Q: What is the target, and where does the binder sit?

A: It is a bacterial corrinoid adenosyltransferase. A helical minibinder lies against a site made of helices and a neighbouring stretch of strand. All structures and binding effects here are computed, not measured.

Q: The target sequence is: MKKGLVHIYTGTGKGKTTASVGLAARALGQGQGFTVVYAHFMKRPELYGYHEIDSLKALGATVLGFTDGHPHFNKTLKPEDLRKQVADALVYLSGYCVTSAPDLLIMDEILICVRDGFLDEADLIRFIELKPQSTELILTGRGATRGLIEKADYVSEINKVKHPYDEGMASRKGIEF

The starting binder is: MPTPAERRLIRRVRRNPRLMRRIRFLARQYGRSAEELLEILAEFADTRGRSEEFAEDLEEWAQ

A model of the two together, with the target as the first chain:
């Protein structure tokens, strides 16, 4: 019986999403029958051009998007609406996951939802406990809590050592975003 | 107001006692009623144009 493990990619540095996308690409390279679901939170790919989503779809991943972005970038998004969107998305994704039992599930930026108070930590822990035993689960985002770290099998912390924004460089299409 | 597709999915699930038991269990884990869970599932499935496909997946899950 295959047992899927829980991974956390956290830290303040660039690379958390890129690492999860790389894992998905490796997993999809196994060929037919290996299923990958990429669920993203806090993103508006139709507005902001997240090119990794296009690549994941082309490689055969199922991509699910759940929120109307982040309040920093969408000023009409009220905190209580976002809280409801995240809570309902988690419940839906739990139902989807127990039904389809994907081999790999990536929940990109879900940890920020907990950090910023849009999702109760207990609900995400419950999600982890309810996942199909065979599903590999990846959680990404800044600010992983102690409780979530204790539930994980792998925790990788990507921290900034040097960044060109500290010297005034602007974001570049296809590299930073 | 639920769409016709949402109503069809909800009715289909309600007719299946084994599936309803599993829906109640899952809803309870998140402090929700079975009705709330059904509405959430139906809304997201309809938004994605997959209500009938998802209903079949749920029934297979329940056996």
């Amino acid at each position: 019986m295959k047992k899927g493990l829980v991974h956390i990619y956290t830290g303040t540095g660039k690379g958390k999403t890129t690492a999860s996308v790389g894992l998905a690409a490796r997993a999809l390279g196994q060929g037919q029958g290996f299923t990958v679901v990429y669920a993203h939170f806090m993103k508006r790919p139709e507005l902001y051009g997240y090119h990794e989503i296009d690549s994941l779809k082309a490689l055969g991943a199922t991509v699910l998007g759940f929120t109307d972005g982040h309040p920093h970038f969408n000023k009409t998004l009220k905190p209580e609406d976002l809280r409801k969107q995240v809570a309902d998305a988690l419940v839906y994704l739990s139902g989807y996951c127990v039904t389809s039992a994907p081999d790999l599930l990536i929940m990109d930026e879900i940890l920020i939802c907990v950090r910023d108070g849009f999702l109760d930590e207990a609900d995400l822990i419950r999600f982890i406990e309810l996942k199909p035993q065979s599903t590999e689960l990846i959680l990404t985002g800044r600010g992983a809590t102690r409780g979530l770290i204790e539930k994980a099998d792998y925790v990788s912390e990507i921290n900034k050592v040097k960044h060109p924004y500290d010297e005034g460089m602007a974001s570049r299409k296809g590299i930073e975003f | 107001m639920p769409t016709p597709a949402e109503r069809r999915l909800i009715r289909r699930v309600r007719r299946n006692p084994r599936l309803m038991r599993r829906i109640r269990f899952l809803a309870r884990q998140y402090g929700r009623s079975a009705e709330e869970l059904l509405e959430i599932l139906a809304e997201f499935a309809d938004t994605r144009g997959r209500s009938e496909e998802f209903a079949e997946d749920l029934e297979e899950w329940a056996q």

Which target residues form the site?

A: Leu64 to Phe66 lie on the strand, a helical face runs from Asp88 to Thr99, and Asp123, Arg126 and Leu130 sit alongside. Below, mutated residues are always the binder's and their partners the target's. Each variant is compared with the working design, the best so far.

Q: Loop residue Arg32 forms a salt bridge with target Asp88, while Ala45 grazes Tyr92 and Asp57 grazes Thr99. Arg32 to Tyr, Ala45 to Tyr and Asp57 to Gly: good idea or bad idea?

A: Bad idea; predicted binding drops sharply. No reliable placement emerges. Tyrosine cannot replace the charge pairing, and glycine may loosen the fourth helix.

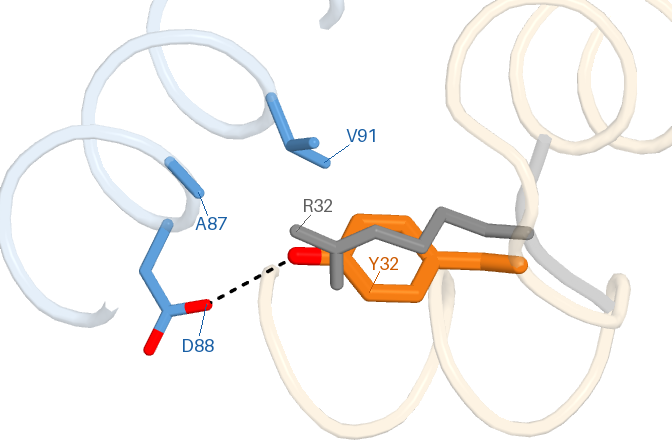
Arg32 to Tyr near Asp88 and Val91, with the old side chain gray, the new one orange and target residues blue. Here and below, any dashes link polar atoms that lie close in one sampled model; the text counts only contacts that most of the models share.

Q: Phe44, in the third helix, rests against target Phe66, Asp88, Ala89 and Tyr92. Does binding survive Phe44 to Leu with Arg32 to Val?

A: No, it is predicted to weaken greatly, leaving the binder's position uncertain. Losing the salt bridge and a broad aromatic surface could both matter.

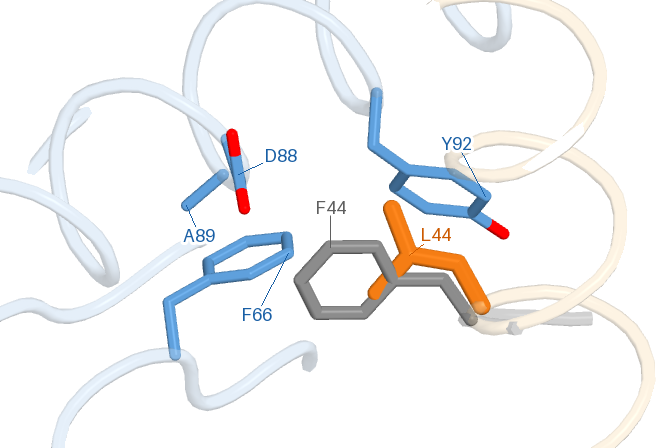
Phe44 to Leu, overlaid on the earlier pose, beside Phe66, Asp88, Ala89 and Tyr92.

Q: In the second helix, Gln29 touches target Arg126 and Leu130, with a backbone hydrogen bond to Arg126. Tyr30 contacts Val91, Asp123 and Leu130 and hydrogen-bonds to Ser94. Ile40 meets Asp88. Would Gln29 to Leu, Tyr30 to His and Ile40 to Met outcompete the working design?

A: No, it is expected to lose badly. The new contacts are unclear, but histidine may be too small and polar for that partly greasy patch.

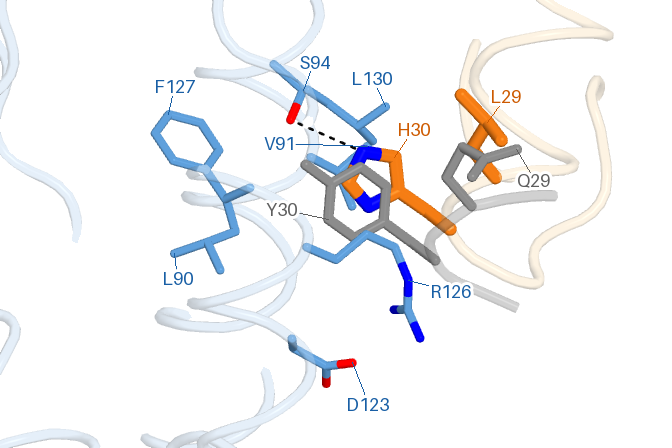
Tyr30 to His and Gln29 to Leu near Val91, Ser94, Arg126 and Leu130.

Q: Phe54, in the fourth helix, lies against target Tyr92 and Tyr96. Would Phe54 to Ser, with Arg32 to Tyr removing the Asp88 bridge, be a gain or a loss?

A: A large predicted loss, with no dependable pose. Serine probably leaves the tyrosines uncovered, though the missing charge may contribute.

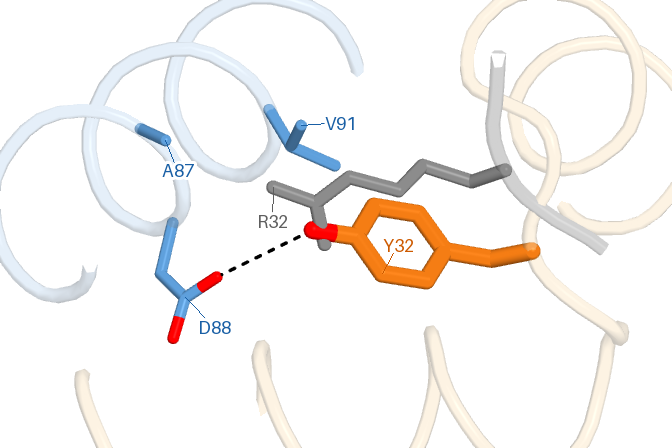
Arg32 to Tyr beside Ala87, Asp88 and Val91.

Q: Leu26 brushes target Ser94, Gly95 and Leu130, near Tyr30's patch. Is Leu26 to Met with Tyr30 to Thr a good idea?

A: A bad one; modelled affinity falls steeply and the docking is unresolved. Threonine is short and less suited to a helix, so it probably cannot stand in for the ring.

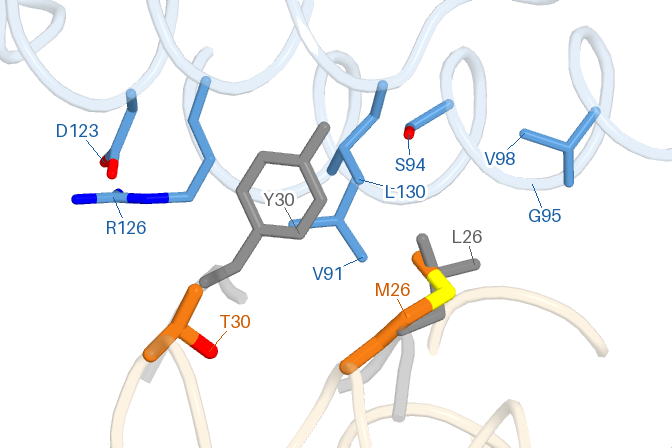
Tyr30 to Thr and Leu26 to Met, overlaid on the earlier pose, near Val91, Ser94, Gly95 and Leu130.

Q: Phe25 leans on target Leu130, and Phe54 on Tyr92 and Tyr96. Does binding survive Phe25 to Ser and Phe54 to Ile?

A: No, it is computed to be far weaker, without a trustworthy arrangement. Isoleucine stays hydrophobic but lacks the flat face that may suit those tyrosines, and serine offers Leu130 little.

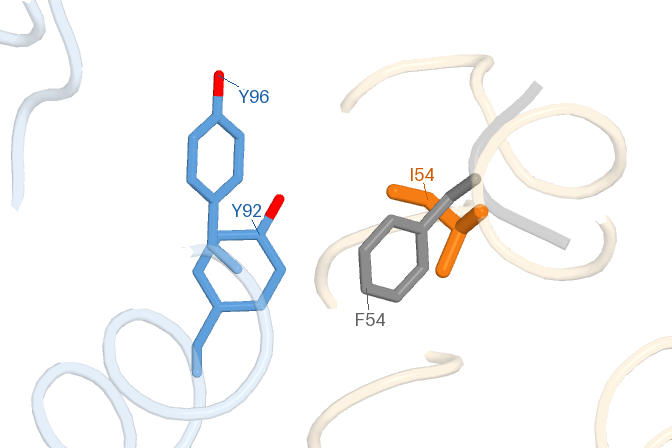
Phe54 to Ile beside Tyr92 and Tyr96.

Q: Along the third helix, Ile40 touches target Asp88, Leu41 and Arg48 touch Tyr92, and Arg48 hydrogen-bonds to the Gly65 backbone. Would Ile40 to Lys, Leu41 to Tyr and Arg48 to Lys outcompete the working design?

A: No, it is predicted to lose. Lysine could in principle pair with Asp88, but no credible pose supports that, and the cause stays unclear.

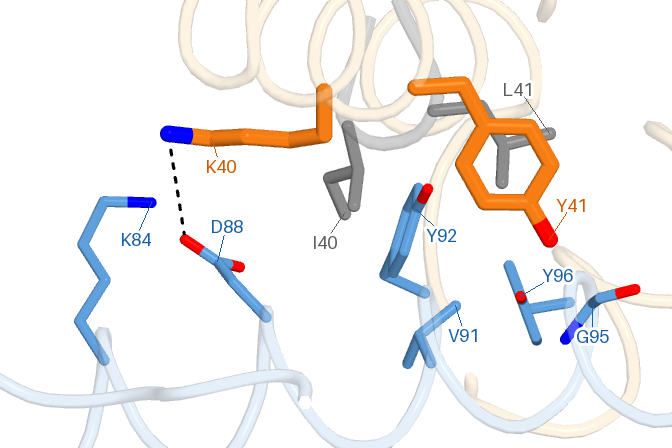
Leu41 to Tyr and Ile40 to Lys near Lys84, Asp88, Val91 and Tyr92.

Q: Gln29 sits against target Arg126 and Leu130, and Ala45 just reaches Tyr92. Gln29 to Asp with Ala45 to Tyr: gain or loss?

A: A heavy predicted loss, with the binding mode undetermined. Aspartate might attract Arg126, but it fits helices poorly, and tyrosine may crowd alanine's small space.

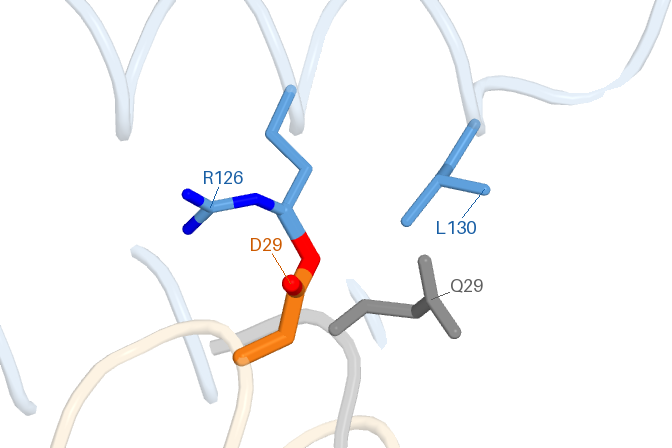
Gln29 to Asp beside Arg126 and Leu130.

Q: Ile40 meets target Asp88, Phe44 spans Phe66 to Tyr92, and Leu58 skims Thr99. Are Ile40 to Lys, Phe44 to Val and Leu58 to Ile a good idea?

A: No, predicted binding drops a long way, and no clear pose forms. Valine, like leucine earlier, may underfill Phe44's place.

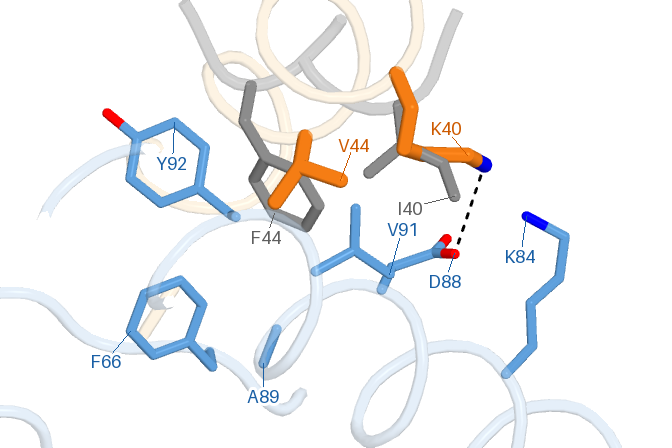
Phe44 to Val and Ile40 to Lys near Phe66, Asp88, Ala89 and Tyr92.

Q: Leu41 and Arg48 both contact target Tyr92, and Arg48 bonds to the Gly65 backbone. Does binding survive Leu41 to Met and Arg48 to His?

A: Yes, and it is predicted to improve. Met41 keeps Tyr92 and adds Gly95. His48 gives up Tyr92 but retains the hydrogen bond and settles against Leu64 and Phe66. Both plausibly fit more closely, so they share the credit and enter the working design.

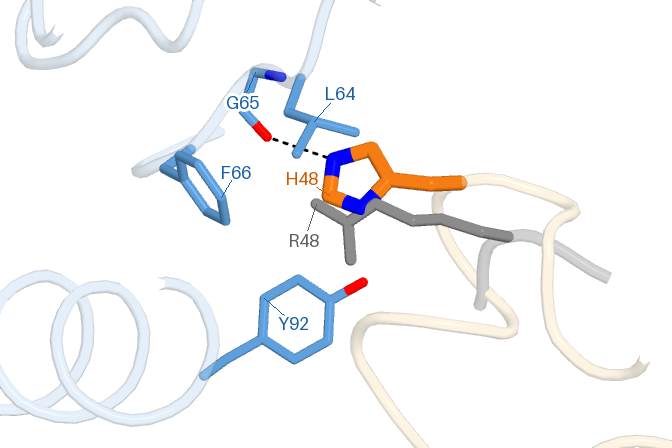
Arg48 to His beside Leu64, Gly65, Phe66 and Tyr92.

Q: Tyr30 now also touches target Arg126, as Gln29 does, and Phe54 still covers Tyr92 and Tyr96. Would Gln29 to Arg, Tyr30 to Phe and Phe54 to Lys outcompete the working design?

A: No, it is expected to fall far behind, with no settled position. Arg29 may repel Arg126, and Lys54 puts charge on an aromatic patch. The milder Phe30 cannot be judged separately.

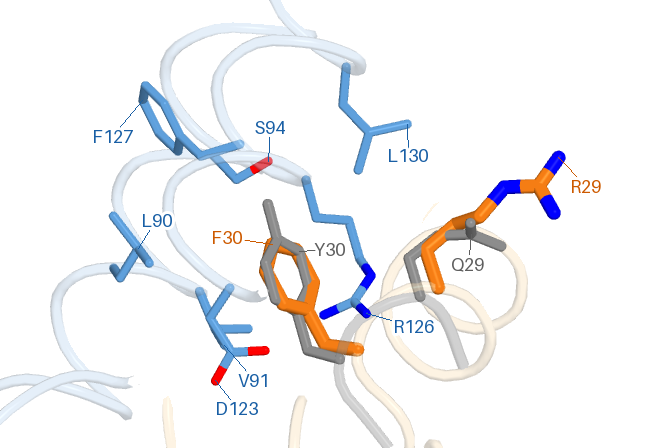
Tyr30 to Phe and Gln29 to Arg near Val91, Ser94, Arg126 and Leu130.

Q: Leu37, in the third helix, contacts target Val91, and Arg32 pairs with Asp88. Would Leu37 to Tyr with Arg32 to Val be a gain or a loss?

A: A large computed loss. The placement is unreliable, but the charge pair is gone and tyrosine may be too bulky against Val91.

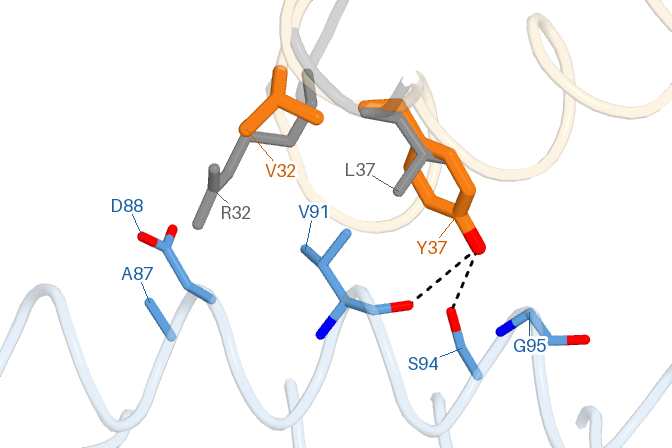
Leu37 to Tyr and Arg32 to Val near Asp88, Val91 and Ser94.

Q: Tyr30 lies between target Val91 and Leu130, and Arg32 holds Asp88. Tyr30 to Ile with Arg32 to Tyr: good idea or bad?

A: Bad; predicted affinity plunges and the pose is in doubt. Isoleucine probably cannot span the ring's patch, and the salt bridge is sacrificed again.

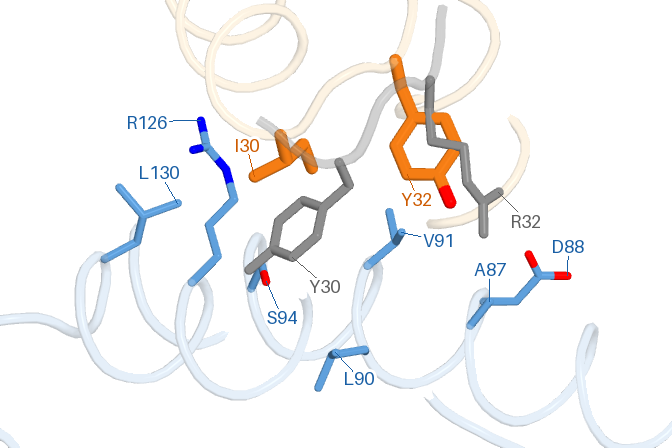
Tyr30 to Ile and Arg32 to Tyr near Asp88, Val91, Ser94 and Leu130.

Q: His48 sits on the target strand from Leu64 to Phe66, and Phe54 on Tyr92 and Tyr96. Does binding survive His48 to Tyr and Phe54 to Met?

A: No, it is predicted to weaken severely. Yet Tyr48 keeps histidine's contacts and adds Tyr92, Met54 keeps its partners, and only Tyr30's contact with Arg126 disappears. The contacts do not explain so large a drop.

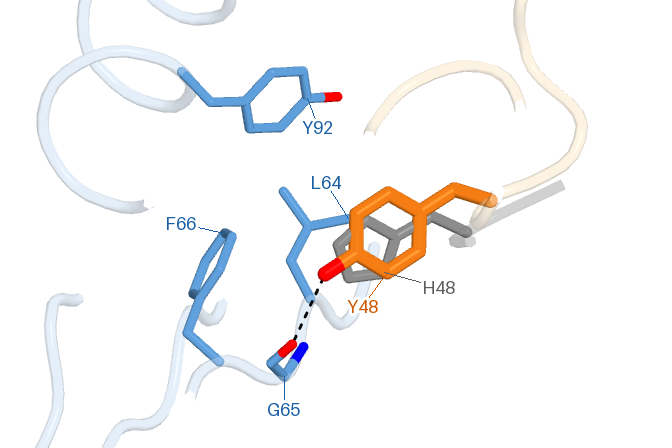
His48 to Tyr beside Leu64, Gly65, Phe66 and Tyr92.

Q: Tyr30 hydrogen-bonds to target Ser94, Leu37 touches Val91, and Asp57 grazes Thr99. Would Tyr30 to Phe, Leu37 to Lys and Asp57 to Thr outcompete the working design?

A: No, it is expected to lose heavily, with no convincing pose. A charged lysine against hydrophobic Val91 is a plausible cause.

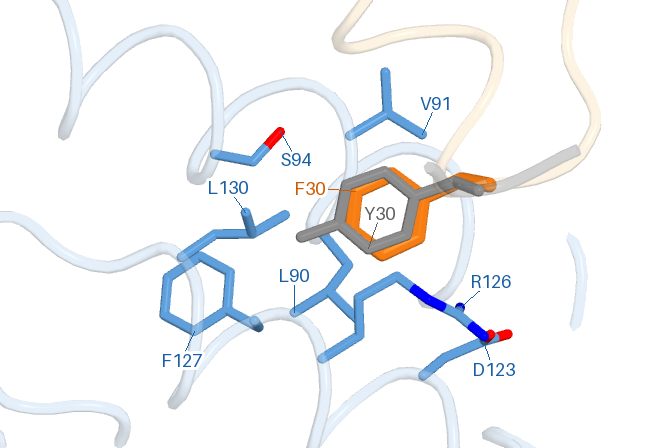
Tyr30 to Phe near Val91, Ser94, Asp123 and Leu130.

Q: Tyr30 bonds to target Ser94, Met41 touches Tyr92 and Gly95, and Glu43 has no lasting partner. Would Tyr30 to Phe, Met41 to Phe and Glu43 to Ser be a gain or a loss?

A: A large predicted gain, and all three join the working design. Phe30 loses the hydrogen bond but keeps its neighbours. Phe41 adds Val91, Phe54 now reaches Gly95, and Ser43 stays clear of the target. Glycine has no side chain, so rings may nestle closely there, though no mutation is isolated. The earlier Phe30 variants probably suffered from their other mutations.

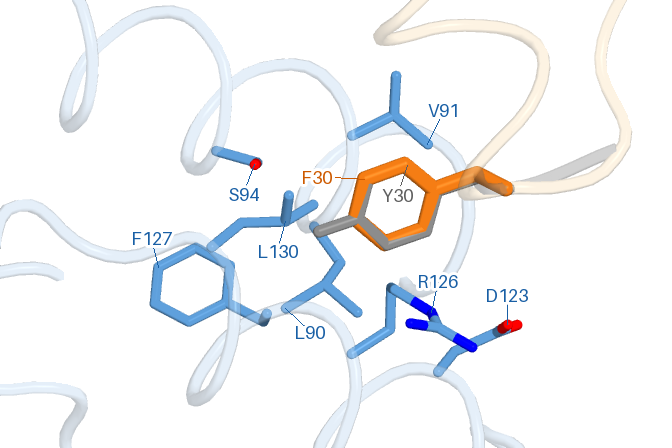
Tyr30 to Phe among Val91, Ser94, Asp123, Arg126 and Leu130.

Q: Phe30 lies beside target Ser94, His48 on the strand, and Phe54 across Tyr92, Gly95 and Tyr96. Are Phe30 to Tyr, His48 to Ser and Phe54 to His a good idea?

A: No, predicted binding drops sharply and the binder shifts. Tyr30 regains the Ser94 bond and Phe25 touches Leu130, but Ser48 loses the strand and His54 trades its partners for Leu64. Leu58 leaves Thr99, and Trp61 leaves Val98. The lost anchors likely outweigh the restored bond.

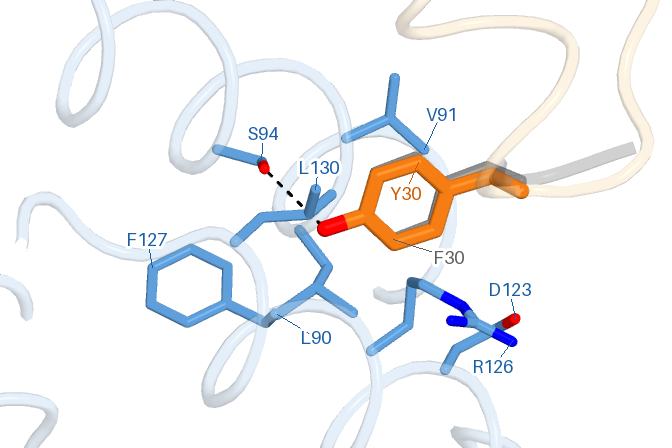
Phe30 to Tyr among Val91, Ser94, Asp123, Arg126 and Leu130.

Q: Which design is best overall?

A: The one carrying Tyr30 to Phe, Leu41 to Phe, Glu43 to Ser and Arg48 to His. It is predicted to bind far better than the start, with a confidently modelled interface.

Its sequence is: MPTPAERRLIRRVRRNPRLMRRIRFLARQFGRSAEELLEIFASFADTHGRSEEFAEDLEEWAQ

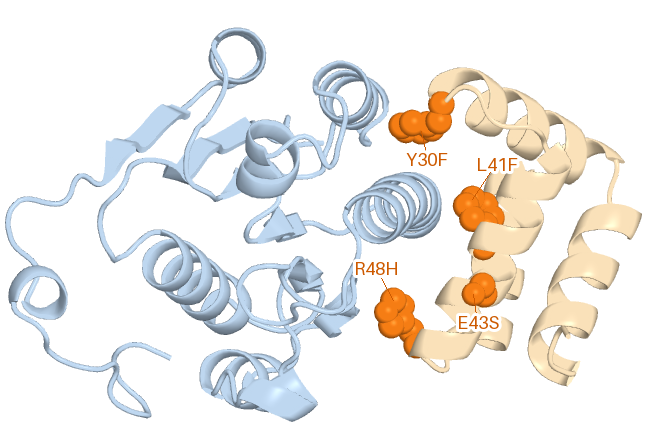
The final complex, with the target pale blue, the binder pale orange and side chains that differ from the start as orange spheres.

Q: What does this target want from a binder?

A: The predictions favor aromatic cover around target Val91, Tyr92 and Gly95 from binder Phe41, Phe44 and Phe54, with Phe30 reaching toward Leu130. Its Ser94 hydrogen bond appears dispensable. They also favor Arg32 paired with Asp88, and His48 against the strand, bonded to the Gly65 backbone. Hydrophobic Leu37, Ile40, Leu58 and Trp61 line the target's helical face, while Gln29 meets Arg126.

They disfavor replacing Arg32 or Phe54, shrinking the rings at 30 and 44, and putting lysine at 37 or 40. Those mutations always come with others, so each warning is an inference.